A protein surface rich in lysine and built largely from loops poses an awkward chemical problem. Its charged side chains and exposed backbone groups are well served by water, so a binder has to replace the hydrogen bonds it displaces while fitting around the nonpolar groups scattered among them. The site studied here, on a PG0870-related protein from Bacteroides, was such a surface.

The target sequence, possibly a single domain of the protein: MEKEYRYSLDNRRGANFIHICPNCGKRKFKRYIDNTTMEYIAEDVGKCNRLIKCGFHKPPKVHFQEHPEEKTKRNELYRKKKATKIPN

The starting design, a helical minibinder of 90 residues: GPPPKVAELRPLLQRLEAIVDAYANADDDDDNNEKNDRINARLHAIMDRMDAVVGDDWDAEDYAIYAKSGDPRVMRVIMTRIIERLAAAQ

Predicted starting complex, target first:
Amino acid sequence: MEKEYRYSLDNRRGANFIHICPNCGKRKFKRYIDNTTMEYIAEDVGKCNRLIKCGFHKPPKVHFQEHPEEKTKRNELYRKKKATKIPN
Amino acid sequence: GPPPKVAELRPLLQRLEAIVDAYANADDDDDNNEKNDRINARLHAIMDRMDAVVGDDWDAEDYAIYAKSGDPRVMRVIMTRIIERLAAAQ
Repeated sequence: MEKEYRYSLDNRRGANFIHICPNCGKRKFKRYIDNTTMEYIAEDVGKCNRLIKCGFHKPPKVHFQEHPEEKTKRNELYRKKKATKIPN
Repeated sequence: GPPPKVAELRPLLQRLEAIVDAYANADDDDDNNEKNDRINARLHAIMDRMDAVVGDDWDAEDYAIYAKSGDPRVMRVIMTRIIERLAAAQ
């Protein structure tokens, strides 16, 4: 059983991997990835690199509390891929 | 020995303290600051690991604070409180 890293912040470098922060509007926002699909969870789910002047952070758990139907769908996909061992 | 989660979180807290020190004079608004990008990447790894290790043991009040802030100083306070609580519960 390995549930760490199911969701993680996208630490890849490059302009394609940093986004407009939903709180401060600057291009300093790192989004959370669902490591089952390698896709971003949502546009406002992430953390702003402006740690002092902005500090915005919305983790996946908060998003799924707001959208429980999405959590159910992702949990079903996770169970399927866990059984077949999907490479990272 | 200490509870397994405490044993994992204590070294993680030491790494977080180094991030707090490194970020003390950082320029939040410098678009070309590779040093700050590297510091943020290290912080992100710490945050991901902390969340995974703590797992189901999050206190709701601590998580609400964690879930609103990316500030490593706030994170240091939260991780310290979690470690103390888990160590006391053994």

All complexes were computer models, and all binding outcomes were predicted from them rather than measured. Each trial made one or more substitutions in the best binder so far, called the reference, and was compared with it.

Trial 1 combined K68G and S69R in the loop after the binder's third helix, and predicted affinity was lower. Binder K68 had only grazed target G55 and H57, while the backbone of binder S69 had hydrogen-bonded to that histidine. The variant could not be placed reliably on the target, so its new contacts were unknown.

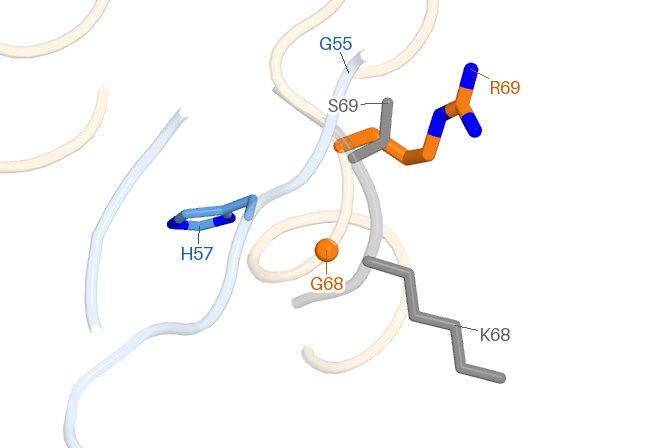
K68G and S69R laid onto the reference pose near target G55 and H57, with old side chains gray, new ones orange and target residues blue. Only one of the repeated predictions is pictured each time, with dashes for its possible hydrogen bonds; the discussion ignores those that don't recur across predictions.

Trial 2 made K68G alone, which reduced predicted binding. The glycine still brushed target H57, but the binder shifted. Its Y23 traded a hydrogen bond to the backbone of target N49 for one to target K47, and its D29 lost a salt bridge to target R50. Since the lysine had contributed little direct contact, glycine may have acted through the shape of the backbone.

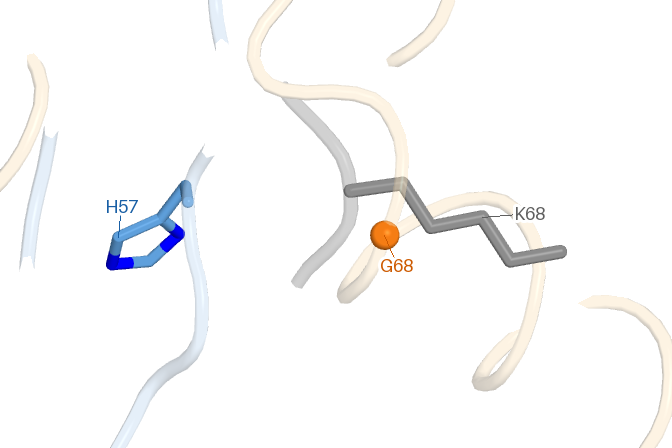
K68G beside target H57.

Trial 3 placed L43H in the second helix, and predicted affinity fell. The leucine had rested against target L51, a pairing of nonpolar side chains. No dependable pose emerged for the variant, but a polar imidazole ring was plausibly a poorer partner for that leucine.

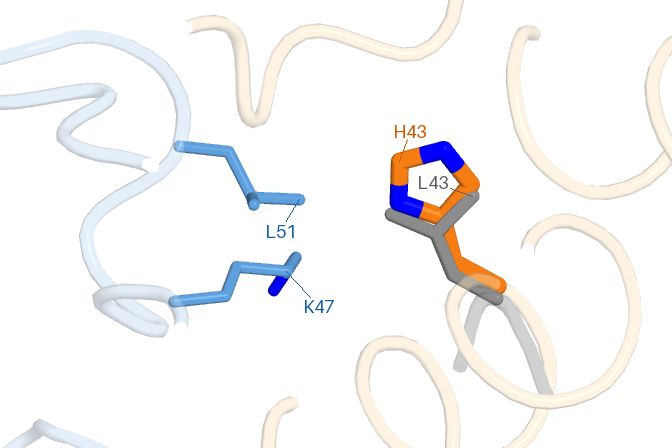
L43H laid onto the reference pose, with target K47 and L51.

Trial 4 brought together N40Q, M47L and S69L, and predicted binding was greatly reduced. Binder N40 had lain against target N49, binder M47 had skimmed target K47, and binder S69 had bonded through its backbone to target H57. With the new arrangement uncertain, the loss could not be assigned to any one substitution.

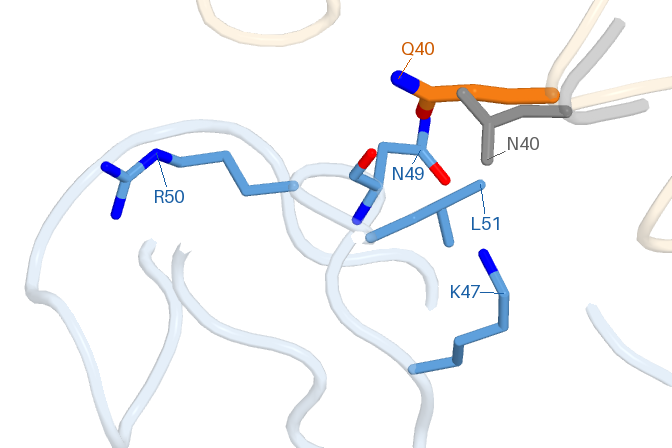
N40Q laid onto the reference pose, with target K47, N49, R50 and L51.

Trial 5 paired A41S with Y66L and gave much lower predicted affinity. Binder A41 had hardly reached target N11, whereas Y66, in the third helix, had packed against target H57 and hydrogen-bonded to it through the backbone. Losing the aromatic ring seemed the likelier cause, although it was not tested alone and the variant had no trustworthy pose.

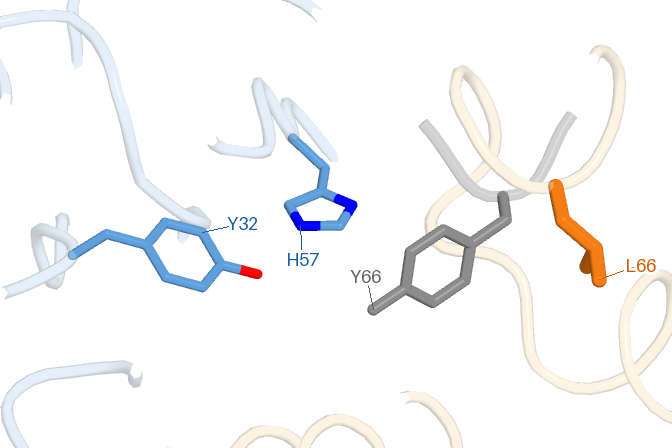
Y66L with target Y32 and H57.

Trial 6 introduced H44N and Y63L, and predicted binding improved. In the second helix, N44 kept the histidine's packing against target L9 and K47 but hydrogen-bonded to target K47 instead of N49. In the third, L63 retained the contact with target K61 and added V62, a natural partner for an aliphatic side chain. Elsewhere, binder N40, D48 and W58 gained packing against target L51, Y5 and K61 respectively, while binder Y23 lost its bond to the target N49 backbone. The broader packing may have explained the gain, which belonged to the pair. This variant replaced the starting design as the reference.

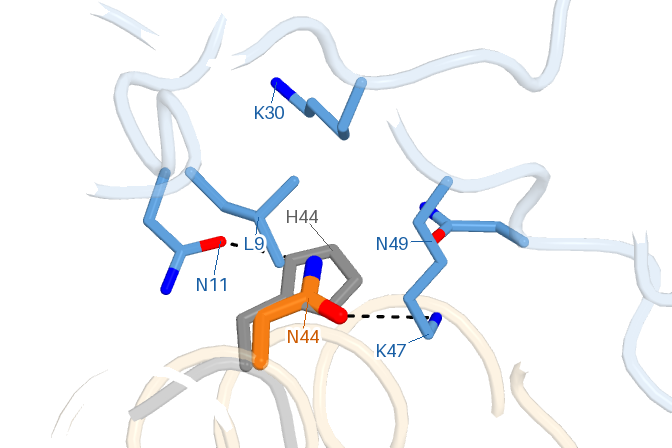
H44N among target L9, N11, K30, K47 and N49.

Trial 7 made Y23N and R49Q, and predicted affinity was far lower. Y23, in the binder's first helix, had covered target L51 and I52, whereas the small, polar asparagine held no lasting contact. Binder R49 had formed a salt bridge with target E4 and leaned on target Y5; neutral glutamine lost the bridge and scarcely met the ring. Either loss could have mattered.

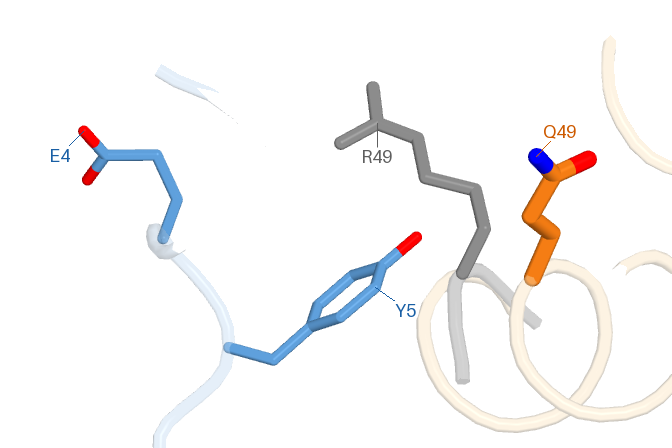
R49Q with target E4 and Y5.

In trial 8, E34F, D48S and P72M sharply reduced predicted binding. Binder E34 had no regular partner, but D48 had packed against target Y5 and S8 and hydrogen-bonded to the backbone of target L9. P72, in the binder's fourth helix, had sat against target L51. Serine may have been too short, or methionine a poor replacement for the rigid proline, but the modeled complex was too uncertain to say.

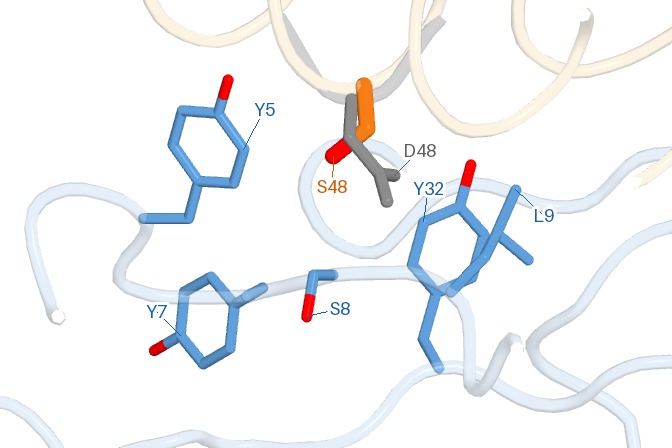
D48S laid onto the reference pose, with target Y5, Y7, S8, L9 and Y32.

Trial 9 repeated K68G, now alongside N44 and L63, and predicted affinity was higher. Lysine and glycine alike made only glancing contact with target G55 and H57, so the contacts did not explain the result. The contrast with trial 2 showed that a substitution's predicted effect could depend on the rest of the binder. G68 was carried forward in the new reference.

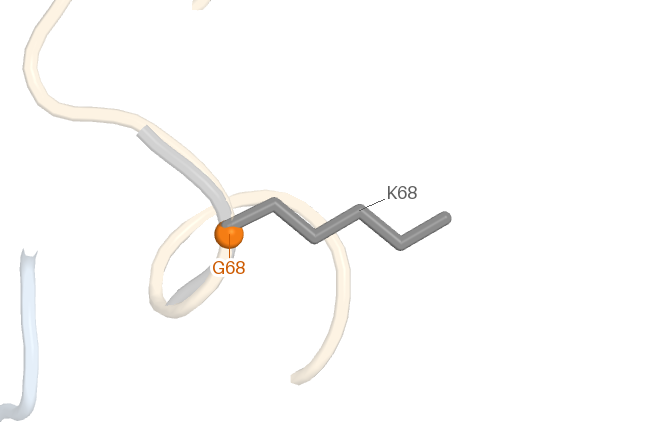
K68G, with no target residue close enough to be drawn.

Trial 10 made L43H in this reference, and predicted binding dropped steeply. The leucine had been packing against both target K47 and L51. Histidine exchanged that packing for a hydrogen bond to target K47, and binder Y23 and N44 lost their packing against target I52 and K47 respectively. A new polar bond apparently did not repay the loss of a nonpolar fit.

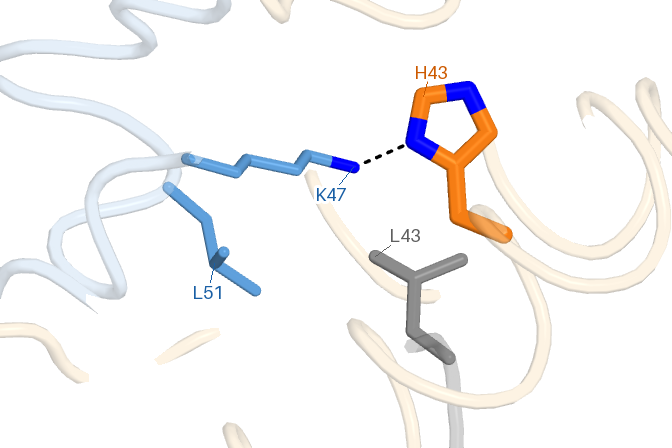
L43H with target K47 and L51.

Trial 11 tested A41R in the second helix and left predicted affinity essentially unchanged. Where alanine had no persistent contact, arginine lay against target N11 and R13 and hydrogen-bonded through its backbone to target N11. It also brought its positive charge near that of target R13, which may have canceled the benefit. The substitution was not retained.

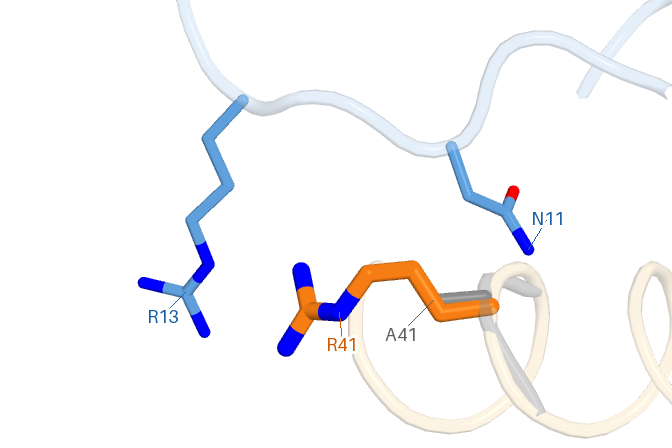
A41R with target N11 and R13.

Trial 12 combined A41R, A52H and S69R, and predicted binding was improved. Binder R41 again met the like-charged target R13, and H52 lay against target Y5 as the alanine had. The clearest change was in the binder loop, where S69 had by now only skimmed target G55 and H57. R69 hydrogen-bonded to the backbone of target L51, I52 and C54, and binder Y23 gained a bond to the target L51 backbone.

Arginine's long reach and donor-rich tip suit a loop with exposed carbonyls, making R69 a plausible source of the gain. It was never tested alone, however, and the same G68 and R69 had fared poorly in the starting background. All three substitutions entered the reference.

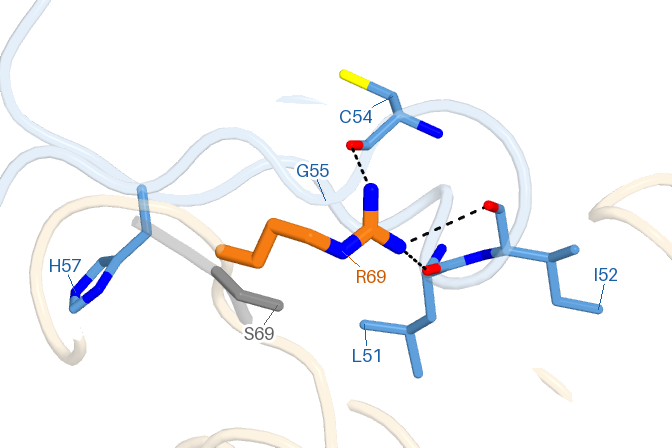
S69R with target L51, I52, C54, G55 and H57.

Trial 13 made D30E and L63T, giving much lower predicted affinity. Binder D30, in a loop, had only a marginal contact with target K28, while L63 had nestled against target K61 and V62. The shorter, more polar threonine may have covered that patch poorly, though the variant lacked a reliable pose and the substitutions were not separated.

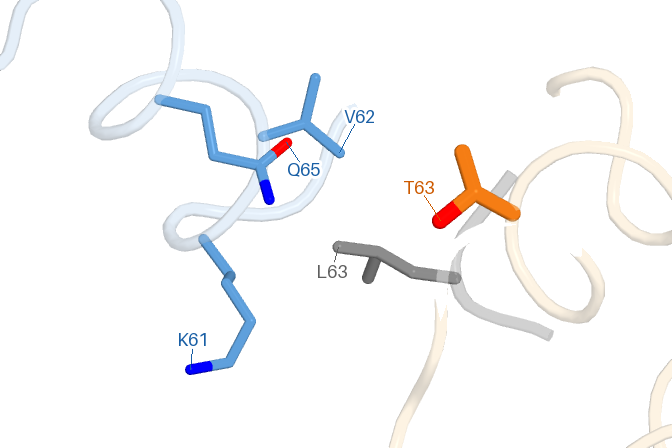
L63T laid onto the reference pose, with target K61, V62 and Q65.

With N33S and D59S in trial 14, predicted binding stayed about the same. Binder N33 had just reached target K28, and D59 had no consistent partner. Neither serine engaged the target steadily, as might be expected at peripheral positions, and the reference was kept.

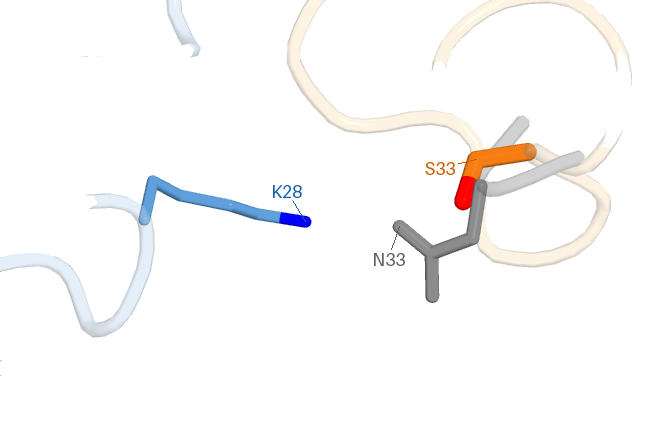
N33S near target K28.

Trial 15 returned to L43H, and predicted affinity was far lower. Histidine again replaced packing against target K47 and L51 with a hydrogen bond to the lysine. Binder N40 lost its bonds to target K47 and the N49 backbone, and binder Y23 lost its bond to the target L51 backbone. A new salt bridge from binder E34 to target R13 evidently did not compensate. Leucine was thus preferred in every background tested.

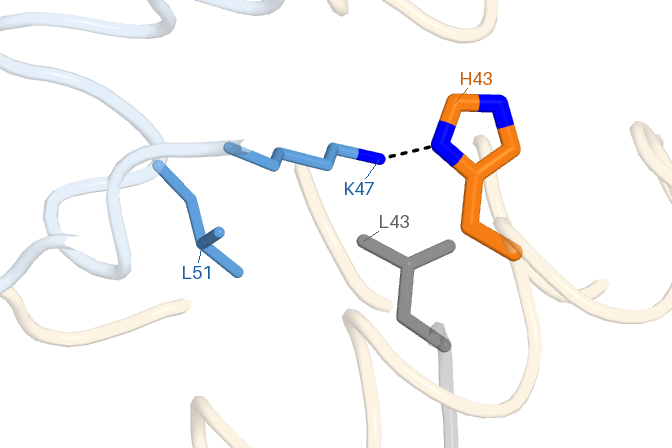
L43H beside target K47 and L51.

Trial 16 made L63K alone, and predicted binding was strongly reduced. The variant's placement was unresolved, but the leucine had packed against target K61 and V62, and lysine there would put a positive charge beside another lysine and a nonpolar valine. Taken with the tyrosine and threonine variants, this suggested a preference for a sizable, uncharged, hydrophobic side chain.

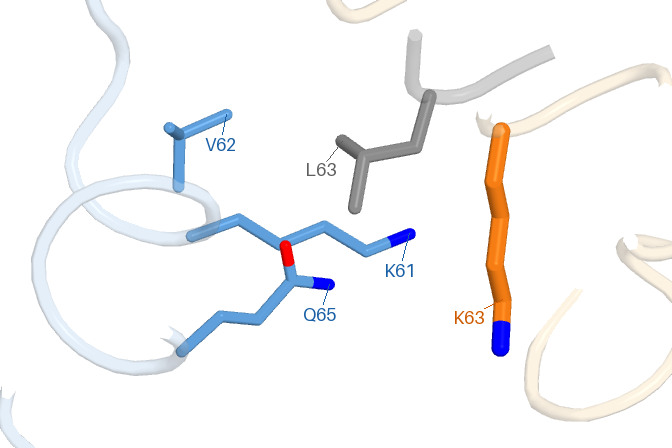
L63K with target K61, V62 and Q65.

Trial 17 paired N44E with R69L, and predicted affinity fell a long way. Binder E44 gave up the asparagine's contacts with target K47, instead lying against target S8 and L9 and bonding to the L9 backbone. Binder L69, with no side-chain donors, lost the bonds to target L51, I52 and C54 and merely grazed target H57. The whole binder shifted, and its N40 came away from target N49 and L51. Either substitution could have driven the movement.

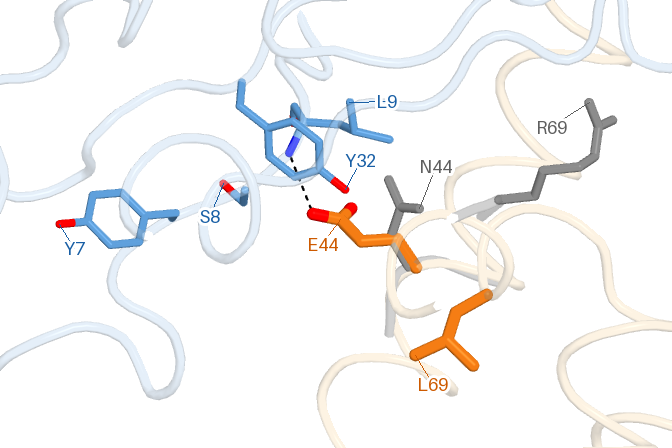
N44E and R69L, with the old binder laid onto the new pose and target Y7, S8, L9 and Y32 drawn.

In trial 18, N40S in the second helix greatly reduced predicted binding. The asparagine had hydrogen-bonded to target K47 and the N49 backbone while packing against target N49 and L51. Serine kept only the packing against N49, and binder R69 lost its bond to target C54. Asparagine's length and its ability to both donate and accept probably suited this spot. Trial 4, with the longer glutamine, was consistent with that reading but involved other substitutions.

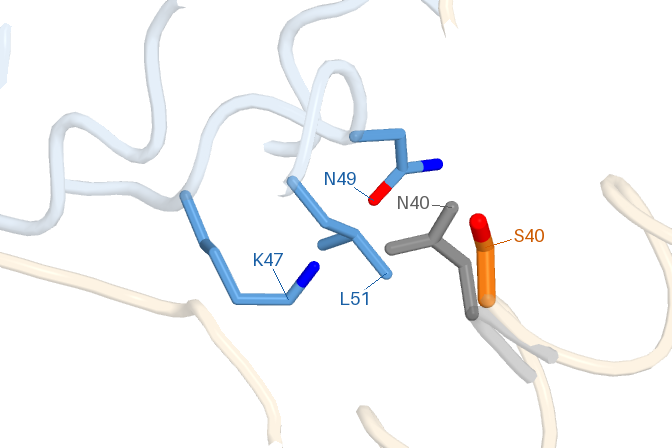
N40S with target K47, N49 and L51.

Trial 19 introduced A26V, D71N and V77G, with little change in predicted affinity. Binder V26 lightly touched target I52, N71 made less contact with target L51 than the aspartate had, and position 77 had no stable contact either way. Binder R41 and N44 gained bonds to target N11, while R69 lost its bond to the target L51 backbone. Gains and losses may have balanced, and the reference stood.

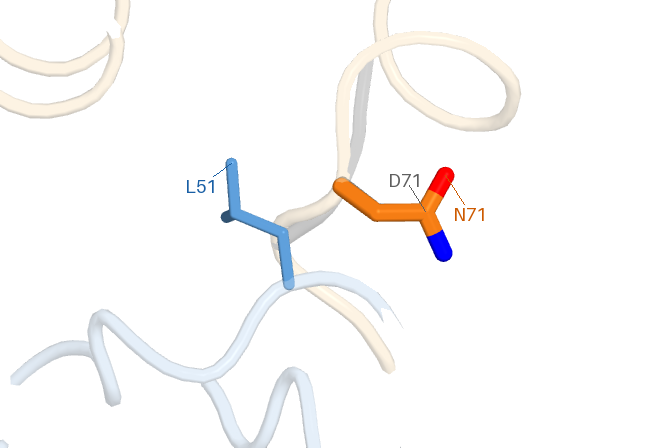
D71N beside target L51.

The best design was therefore that of trial 12, carrying A41R, H44N, A52H, Y63L, K68G and S69R. Its predicted affinity was far higher than that of the starting design, and its interface was modeled with confidence.

Its sequence: GPPPKVAELRPLLQRLEAIVDAYANADDDDDNNEKNDRINRRLNAIMDRMDHVVGDDWDAEDLAIYAGRGDPRVMRVIMTRIIERLAAAQ

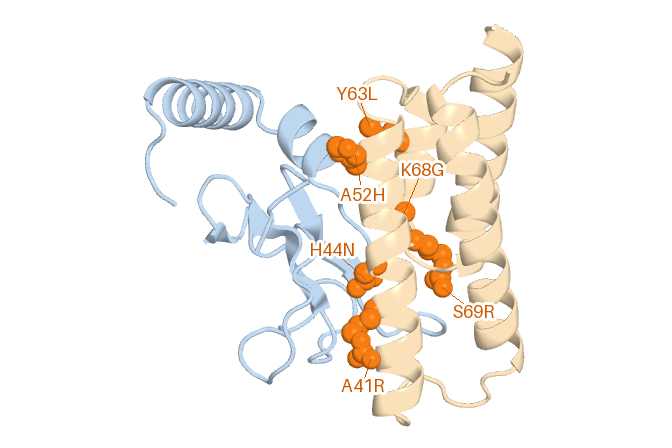
The whole final complex, with the target pale blue, the binder pale orange and side chains that differ from the start as orange spheres.

Overall, the predictions favored a binder that met the target stretch from K47 to H57 with both nonpolar packing and well-placed hydrogen bonds. Single substitutions gave the firmest evidence, supporting leucine at binder position 43 against target K47 and L51, asparagine at 40 for target K47 and the N49 backbone, and, farther along, leucine at 63 against target K61 and V62. Glycine at binder position 68 was favored only once N44 and L63 were present.

Combined substitutions gave more tentative support to arginine at binder position 69 for the target's loop backbone, asparagine at 44 for target K47, and tyrosines at 23 and 66 for target L51 and H57 respectively. They likewise supported aspartate at 48 for the target L9 backbone and arginine at 49 opposite target E4. The predictions disfavored histidine at binder position 43, lysine at 63 and a shortened side chain at 40, as well as the combinations containing threonine at 63 or leucine at 69. An added hydrogen bond was a poor bargain when it cost existing packing, and extra contact beside a like charge brought no predicted gain by itself.